Substitutions in a nanobody modelled against Pseudomonas PnpD

The starting design was a 119-residue nanobody (VHH), modelled against one face of the Pseudomonas protein PnpD, whose sequence here may represent a single domain. Nothing was measured in the lab: every structure and every effect below was computed.

Target: MALHHKLCHTLGVTFNLPHAETHTIVLPDAIAYNEDHAKAQTARISFALGVEGTVPGAALALYDLAVELGAPTALESLGVGEGDMQRAADIALQNPYWNPAPIEHDAILKLLSNALQGNRPA

Starting nanobody: QVKLQESGGGLVQPGGSLRLSCASSVPISSFNFNGWYRQAPGKQRELVAGINSLGRTYYADSVKGRFTISRDDAKNTVFLQMNSLTTEDTAVYYCNALSITDTTLADYWGQGTQVTVSS

In silico complex, binder last:
Amino acid sequence: MALHHKLCHTLGVTFNLPHAETHTIVLPDAIAYNEDHAKAQTARISFALGVEGTVPGAALALYDLAVELGAPTALESLGVGEGDMQRAADIALQNPYWNPAPIEHDAILKLLSNALQGNRPA
Amino acid sequence: QVKLQESGGGLVQPGGSLRLSCASSVPISSFNFNGWYRQAPGKQRELVAGINSLGRTYYADSVKGRFTISRDDAKNTVFLQMNSLTTEDTAVYYCNALSITDTTLADYWGQGTQVTVSS
Repeated sequence: MALHHKLCHTLGVTFNLPHAETHTIVLPDAIAYNEDHAKAQTARISFALGVEGTVPGAALALYDLAVELGAPTALESLGVGEGDMQRAADIALQNPYWNPAPIEHDAILKLLSNALQGNRPA
Repeated sequence: QVKLQESGGGLVQPGGSLRLSCASSVPISSFNFNGWYRQAPGKQRELVAGINSLGRTYYADSVKGRFTISRDDAKNTVFLQMNSLTTEDTAVYYCNALSITDTTLADYWGQGTQVTVSS
């Protein structure tokens, strides 16, 4: 997914973060960002996970999977902070790319802040 | 690296049947989802049937009762049995697999096989 990969690349390159953990932490929030604009794709993810009708959405299902597997859920555990999220948002928006939902600085920063703190996507 | 190959397409008369196969270069047990999409000329690709790792199935309304998706882990193959075909089923059919890990979402696609329903 372009948004997920773009953000993870930015975080990994900018802050030298581990690839697998960064991807795991960011994925639920990246899915949540696009959920209303890519409903068929997110419905397929919920179906693939076997949780359609029991969990409100694909983003929540992916977050709960990470918790169940004991995977990291928060970027702050990797040594970054809120100021780093502002820098990452600025860098990630330097080159336009296609995304189902509009790409806006404040929305991307909110995405990254939720991933930083490990908040369950709402 | 992961390769999906469709077979079993062709020309069939209305009311006829075809069975599509999708062979995987890796164990299909490694996928969370296997699906069949189709794309008619000038139309968007649509999901017509899906199956998850728990064996639950999905069918588009236009094919319910006529199409059956299944998988055979021993053969590393996903099948689509298509019965009572109509001209509206004419399309290129693509098999798809989705792998969900704690690090990625990965989609894999076959090259497609043509199904033509014509008298």

Numbering runs sequentially along each chain, with no antibody scheme. The nanobody sat mainly against the helix carrying target R44, F47 and A48. From CDR1, F33 lay against all three and N32 against A48. From CDR2, N52, R56 and Y58 surrounded target F47, with N52 hydrogen bonding to its backbone and R56 forming a salt bridge with target E52. Target R44 made hydrogen bonds with the nanobody's Y37 and N96 and a salt bridge with its D107.

Elsewhere in CDR3, I100 touched target L49, the D102 backbone bonded to target T24, T103 rested on target A20, and L105 met target L27, I31 and I45. Each mutant was made from the best design up to that point, called the template.

1. L54N+T103F was predicted to stabilize the complex. In CDR3, threonine had reached only target A20, whereas phenylalanine lay against T24, L27, L62, L65, A66 and L69, a largely hydrophobic patch suited to a broad, nonpolar ring. In CDR2, L54 had only grazed target G50, and N54 made no lasting contact. The ring looked the likelier cause, though this pair alone could not establish that. Both substitutions entered the template.

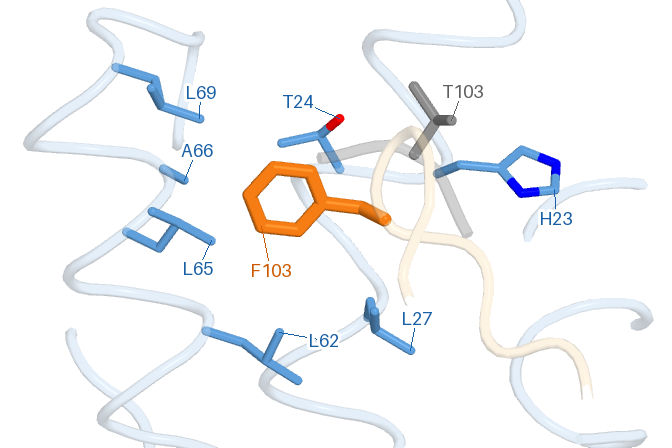
T103F near target T24, L27, L62, L65, A66 and L69, with the old side chain gray, the new one orange and target residues blue. These views use one predicted model apiece and draw its polar contacts as dashes; some don't hold up in repeat predictions, and the text doesn't count them.

2. With N52L, predicted affinity fell sharply. This CDR2 asparagine had both leaned on target F47 and hydrogen bonded to its backbone. Leucine is similar in size but has no polar side-chain group, so losing that bond was a plausible cause. The mutant could not be placed reliably on the target, and the template kept N52.

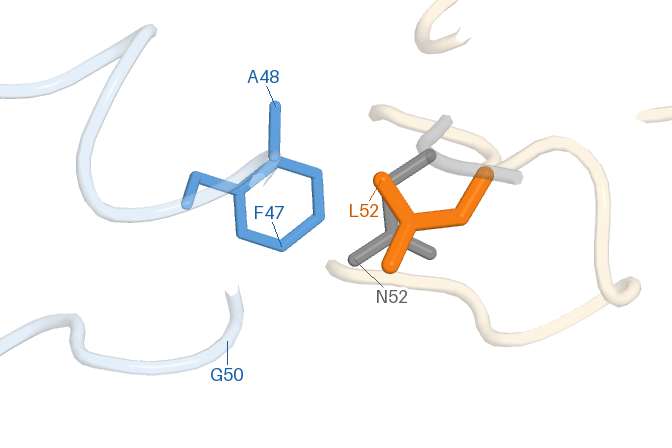
N52L beside target F47, A48 and G50.

3. L105I+D107S had a negative predicted effect. In the template, L105 touched target I45, and isoleucine kept that contact while adding L27. Further along CDR3, serine only brushed target R44, where aspartate had formed a salt bridge. The lost charge pairing seemed the simpler explanation, but the two substitutions were not separated. Neither was kept.

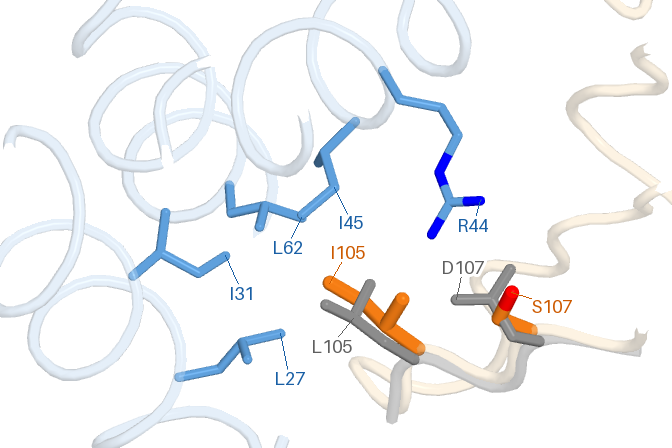
L105I+D107S with target L27, I31, R44, I45 and L62.

4. G50L+Y58W was predicted to destabilize the complex severely. Both CDR2 positions had faced target F47, the nanobody's G50 just within reach and Y58 resting against it. Two larger side chains may have crowded the space that the target's ring occupied. No dependable binding mode emerged to check that idea, and the pair was dropped.

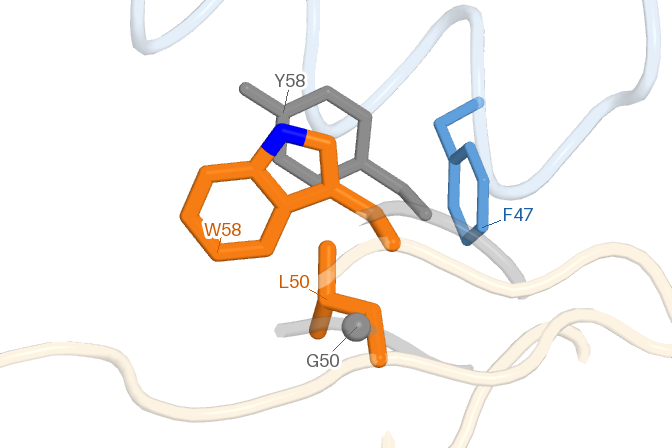
G50L+Y58W around target F47.

5. Predicted affinity was far lower for F33V+D107L. F33 in CDR1 had covered target R44, F47 and A48, a span that valine is probably too short to match. Leucine at 107 removed the negative charge that had paired with target R44. Either loss could have mattered, and the mutant's position on the target was uncertain. The template stood.

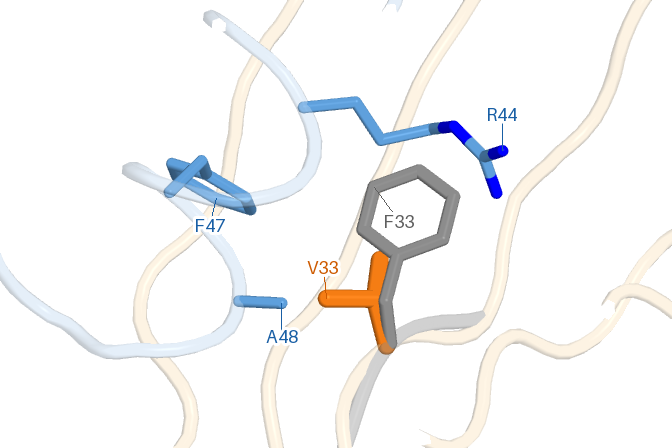
F33V near target R44, F47 and A48, with the mutant laid onto the earlier design's pose.

6. N52Q decreased predicted affinity greatly. Glutamine retains the amide of asparagine but carries it one carbon further out, and no trustworthy pose was found for this mutant. Taken with N52L, this suggested that the bond to the target F47 backbone needed both a polar group and the right reach. Asparagine stayed.

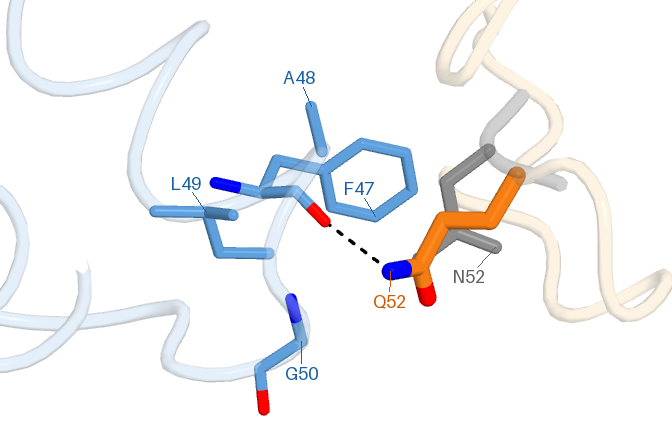
N52Q with target F47, A48, L49 and G50.

7. For L98I, the predicted effect was strongly negative. L98 in CDR3 had lain against target R44, whose long side chain offers a nonpolar surface as well as a charge. Isoleucine is just as hydrophobic but branches nearer the backbone, which may have spoiled the fit or the loop's shape. With no reliable pose, the contacts could not explain so large a loss. L98 was retained.

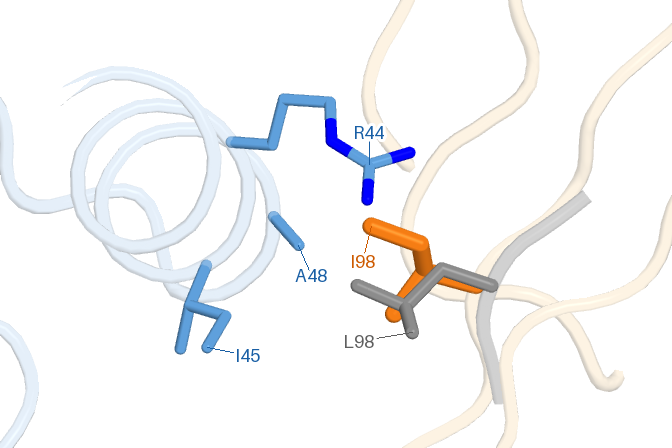
L98I next to target R44, I45 and A48.

8. N52F+F103E was predicted to destabilize the complex heavily, leaving no convincing binding mode. The first substitution took away the amide that had bonded to the target F47 backbone. The second put a carboxylate where the ring had met target L27, L62, L65 and L69, and burying a charge among leucines is usually costly. The blame could not be divided, and both were discarded.

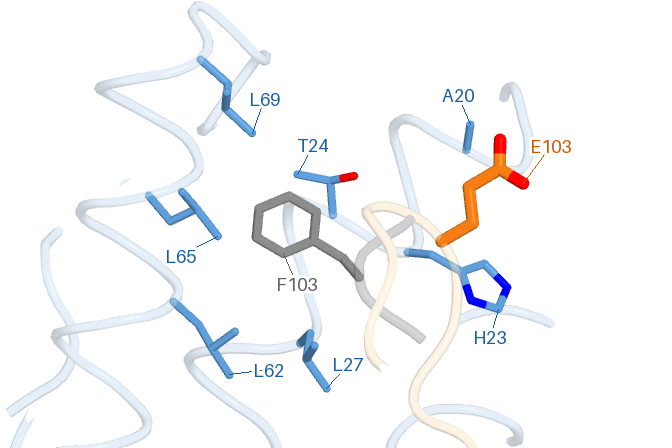
F103E near target T24, L27, L62, L65 and L69, with the mutant laid onto the earlier design's pose.

9. Predicted affinity fell steeply with I100R+F103W. I100 had made a nonpolar contact with target L49, an unpromising neighbour for a charged arginine. Tryptophan kept position 103 aromatic but may have been too bulky for the patch. The mutant had no well-defined pose, and the pairing left open whether tryptophan alone would be tolerated. The template was unchanged.

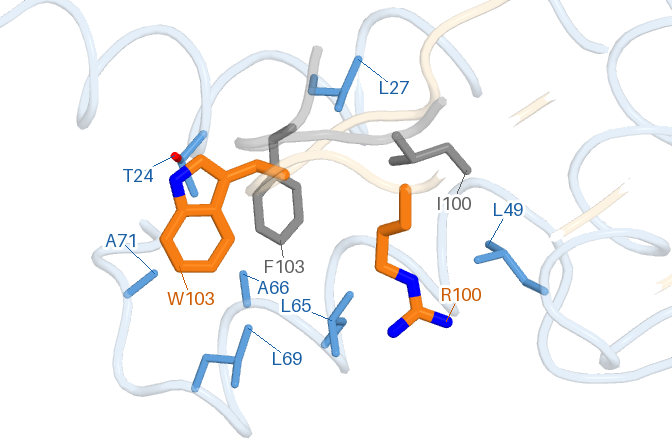
I100R+F103W among target T24, L27, L49, L65, A66 and L69.

10. N52F on its own gave much lower predicted affinity, again without a credible pose. A ring might seem a natural partner for target F47, but it is larger than asparagine and cannot replace its hydrogen bond. This substitution was therefore enough to produce a loss like that of mutant 8, which said little about F103E itself. It was not adopted.

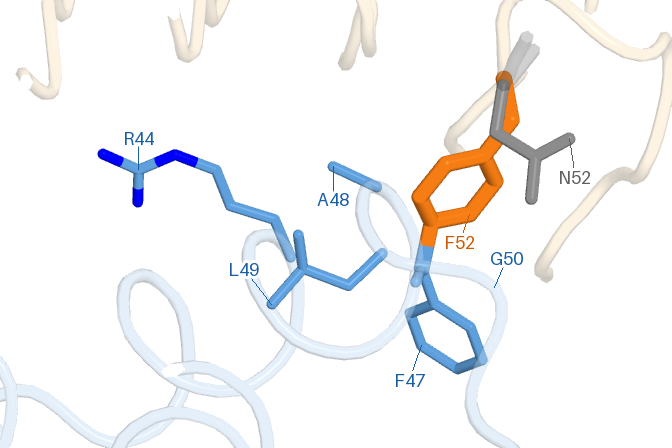
N52F with target R44, F47, A48, L49 and G50.

11. R56N+L98V had a large negative predicted effect. R56 in CDR2 had both lain along target F47 and paired with target E52, and a short, neutral asparagine is poorly equipped for either job. Valine at 98, like isoleucine earlier, introduced branching near the backbone beside target R44. The complex was too uncertain to show which mattered more, so both original residues remained.

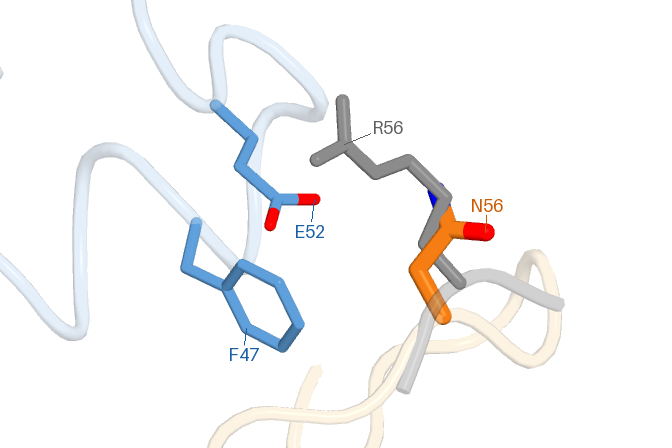
R56N near target F47 and E52.

12. With F103T, predicted affinity decreased. The restored threonine again touched only target A20, giving up T24, L27, L62, L65, A66 and L69. Because N54 was still present, this reversion isolated the benefit of phenylalanine, most likely its coverage of the hydrophobic patch. The template kept F103.

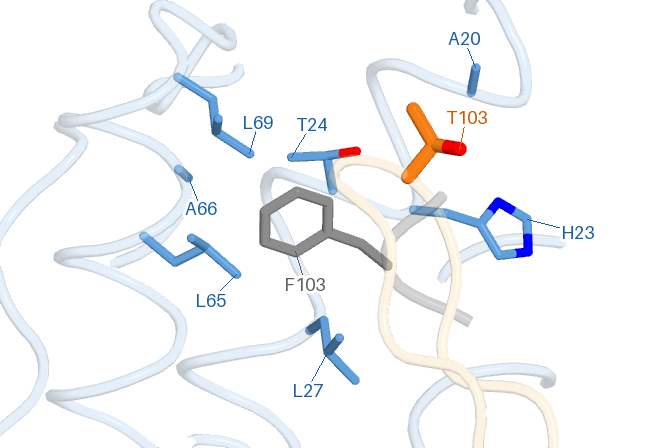
F103T with target A20, T24, L27, L65, A66 and L69.

13. N32D raised predicted affinity substantially. In the template, this CDR1 asparagine only skimmed target A48, and aspartate did the same, so its own contacts did not explain the gain. Elsewhere, N52 picked up target A48 and I100 picked up target I45 and L62, while F33 lost target A48 and F103 lost target L69. The new charge may have acted indirectly, through loop shape or the nanobody's seating. This mutant became the template.

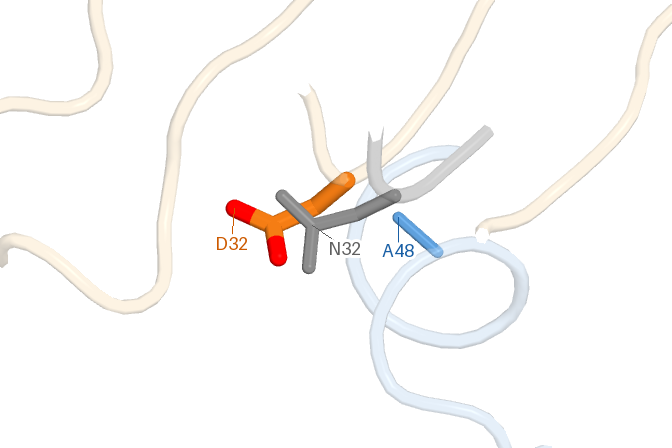
N32D beside target A48.

14. L98P was predicted to be strongly destabilizing. Proline removed the leucine side chain that had lain against target R44, and it also restricts the backbone and lacks an amide hydrogen. No reliable pose resulted. Together with the isoleucine and valine mutants, this suggested that the position depended on leucine's shape and backbone preferences. Leucine was kept.

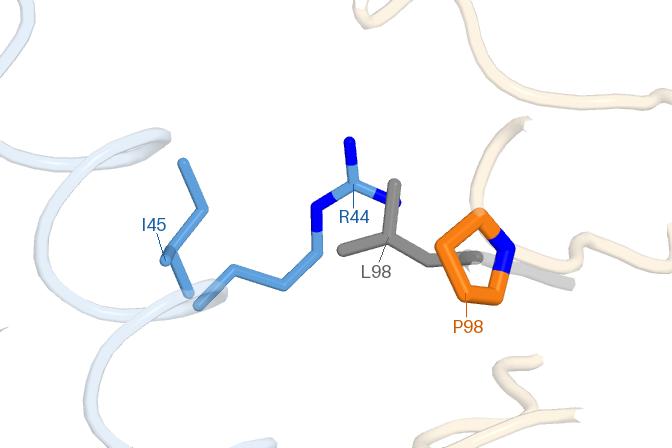
L98P near target R44 and I45, with the mutant laid onto the earlier design's pose.

15. When F103T was made in the D32 template, predicted affinity fell a long way. Here F103 had covered target T24, L27, L62, L65 and A66 and made a backbone hydrogen bond to target H4, while threonine reached only A20 and H23. Other CDR3 contacts went too: L98 with target R44, I100 with target L62 and T101 with target L65. The ring apparently helped seat the whole loop, and it stayed.

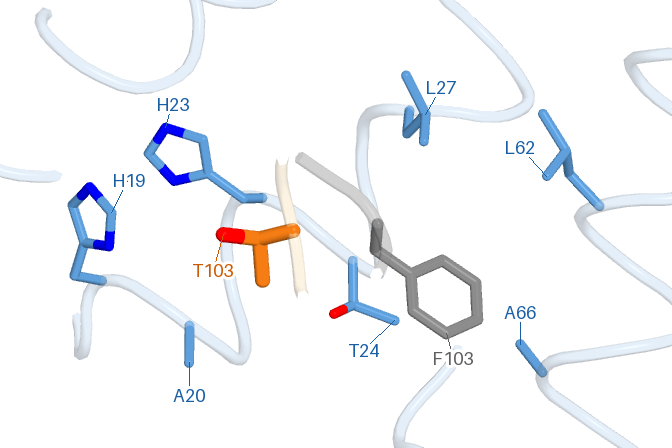
F103T with target A20, H23, T24, L27, L62 and A66.

16. The predicted effect of F33G+F103I was sharply negative. Glycine removed the CDR1 ring from target R44 and F47. Isoleucine kept position 103 hydrophobic but offered less surface to the leucine-rich patch. With two aromatic groups gone at once and no dependable pose, neither substitution could be judged separately. Neither was carried forward.

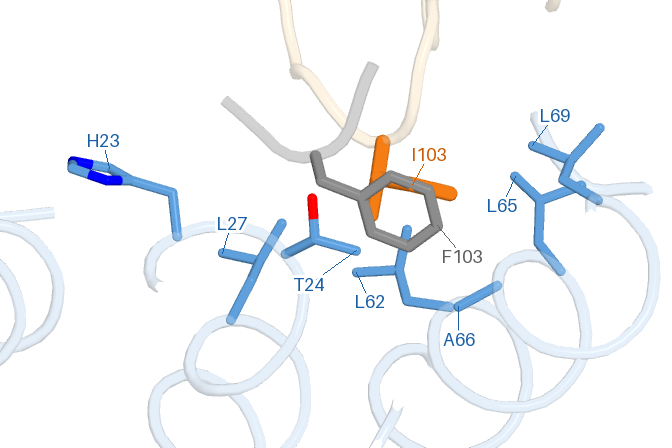
F103I facing target T24, L27, L62, L65, A66 and L69.

17. N52L, repeated in the D32 template, made predicted affinity far lower. Asparagine by then touched target A48 as well as F47 and still bonded to the F47 backbone. The leucine mutant again could not be placed with any certainty, suggesting that the gain from D32 did not make up for losing this small polar side chain. N52 remained.

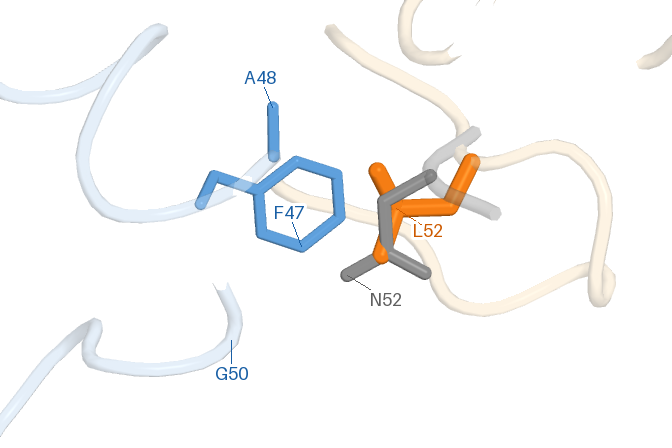
N52L near target F47, A48 and G50.

18. F103H+T104L decreased predicted affinity markedly. Histidine, though aromatic, is smaller and more polar than phenylalanine, and it held no stable contact with the target. T104 had made a backbone hydrogen bond to target H5, whereas leucine lay against target H23 instead. F33 regained target A48, but I100 lost target L62 and T101 lost target L65. CDR3 seemed to have loosened from the patch, through either substitution or both, and the pair was rejected.

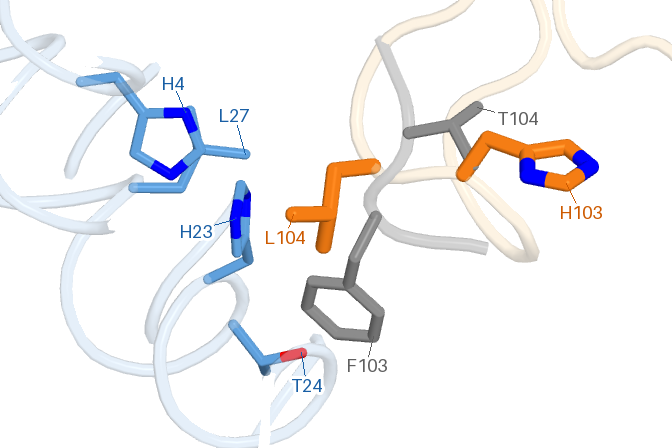
F103H+T104L with target H4, H23, T24 and L27, the old binder laid onto the new pose.

The best design overall was mutant 13, carrying N32D+L54N+T103F. Its predicted affinity was far higher than that of the starting design, and its interface was modelled with confidence.

Final nanobody: QVKLQESGGGLVQPGGSLRLSCASSVPISSFDFNGWYRQAPGKQRELVAGINSNGRTYYADSVKGRFTISRDDAKNTVFLQMNSLTTEDTAVYYCNALSITDFTLADYWGQGTQVTVSS

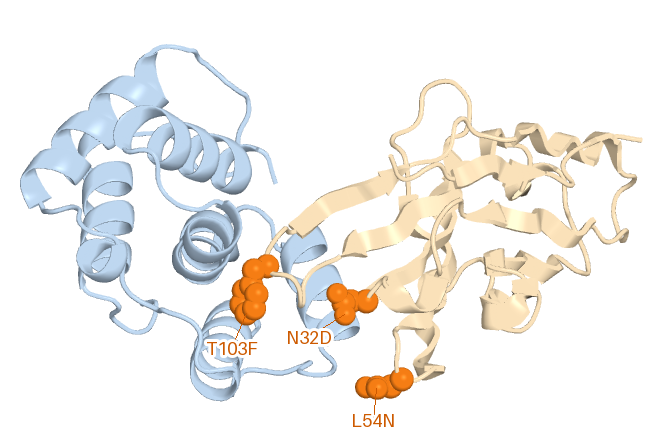
The whole final complex, with the target pale blue, the nanobody pale orange and side chains that differ from the start as orange spheres.

On this target, the predictions favored a large nonpolar ring at nanobody position 103, set against target T24, L27, L62, L65 and A66. Phenylalanine served best among the residues tried, with I100, T101 and L105 extending the packing across target L27, I45, L49, L62 and L65. They also favored aspartate at 32, for reasons that stayed unclear, while N54 had no demonstrated benefit of its own.

Around target F47, the predictions favored a short amide at 52 to bond with the backbone. Around target R44, they favored leucine at 98. F33, R56, Y58 and D107 supplied aromatic packing and the salt bridges to target E52 and R44, and they looked worth keeping, although they were changed only in pairs. N96 also bonded to target R44 but was never varied.

The clearest things to avoid were longer or nonpolar side chains at 52, isoleucine or proline at 98, and threonine at 103. With less certainty, the predictions also argued against crowding target F47, removing the charge opposite target R44, and putting charged or polar groups on the hydrophobic patch.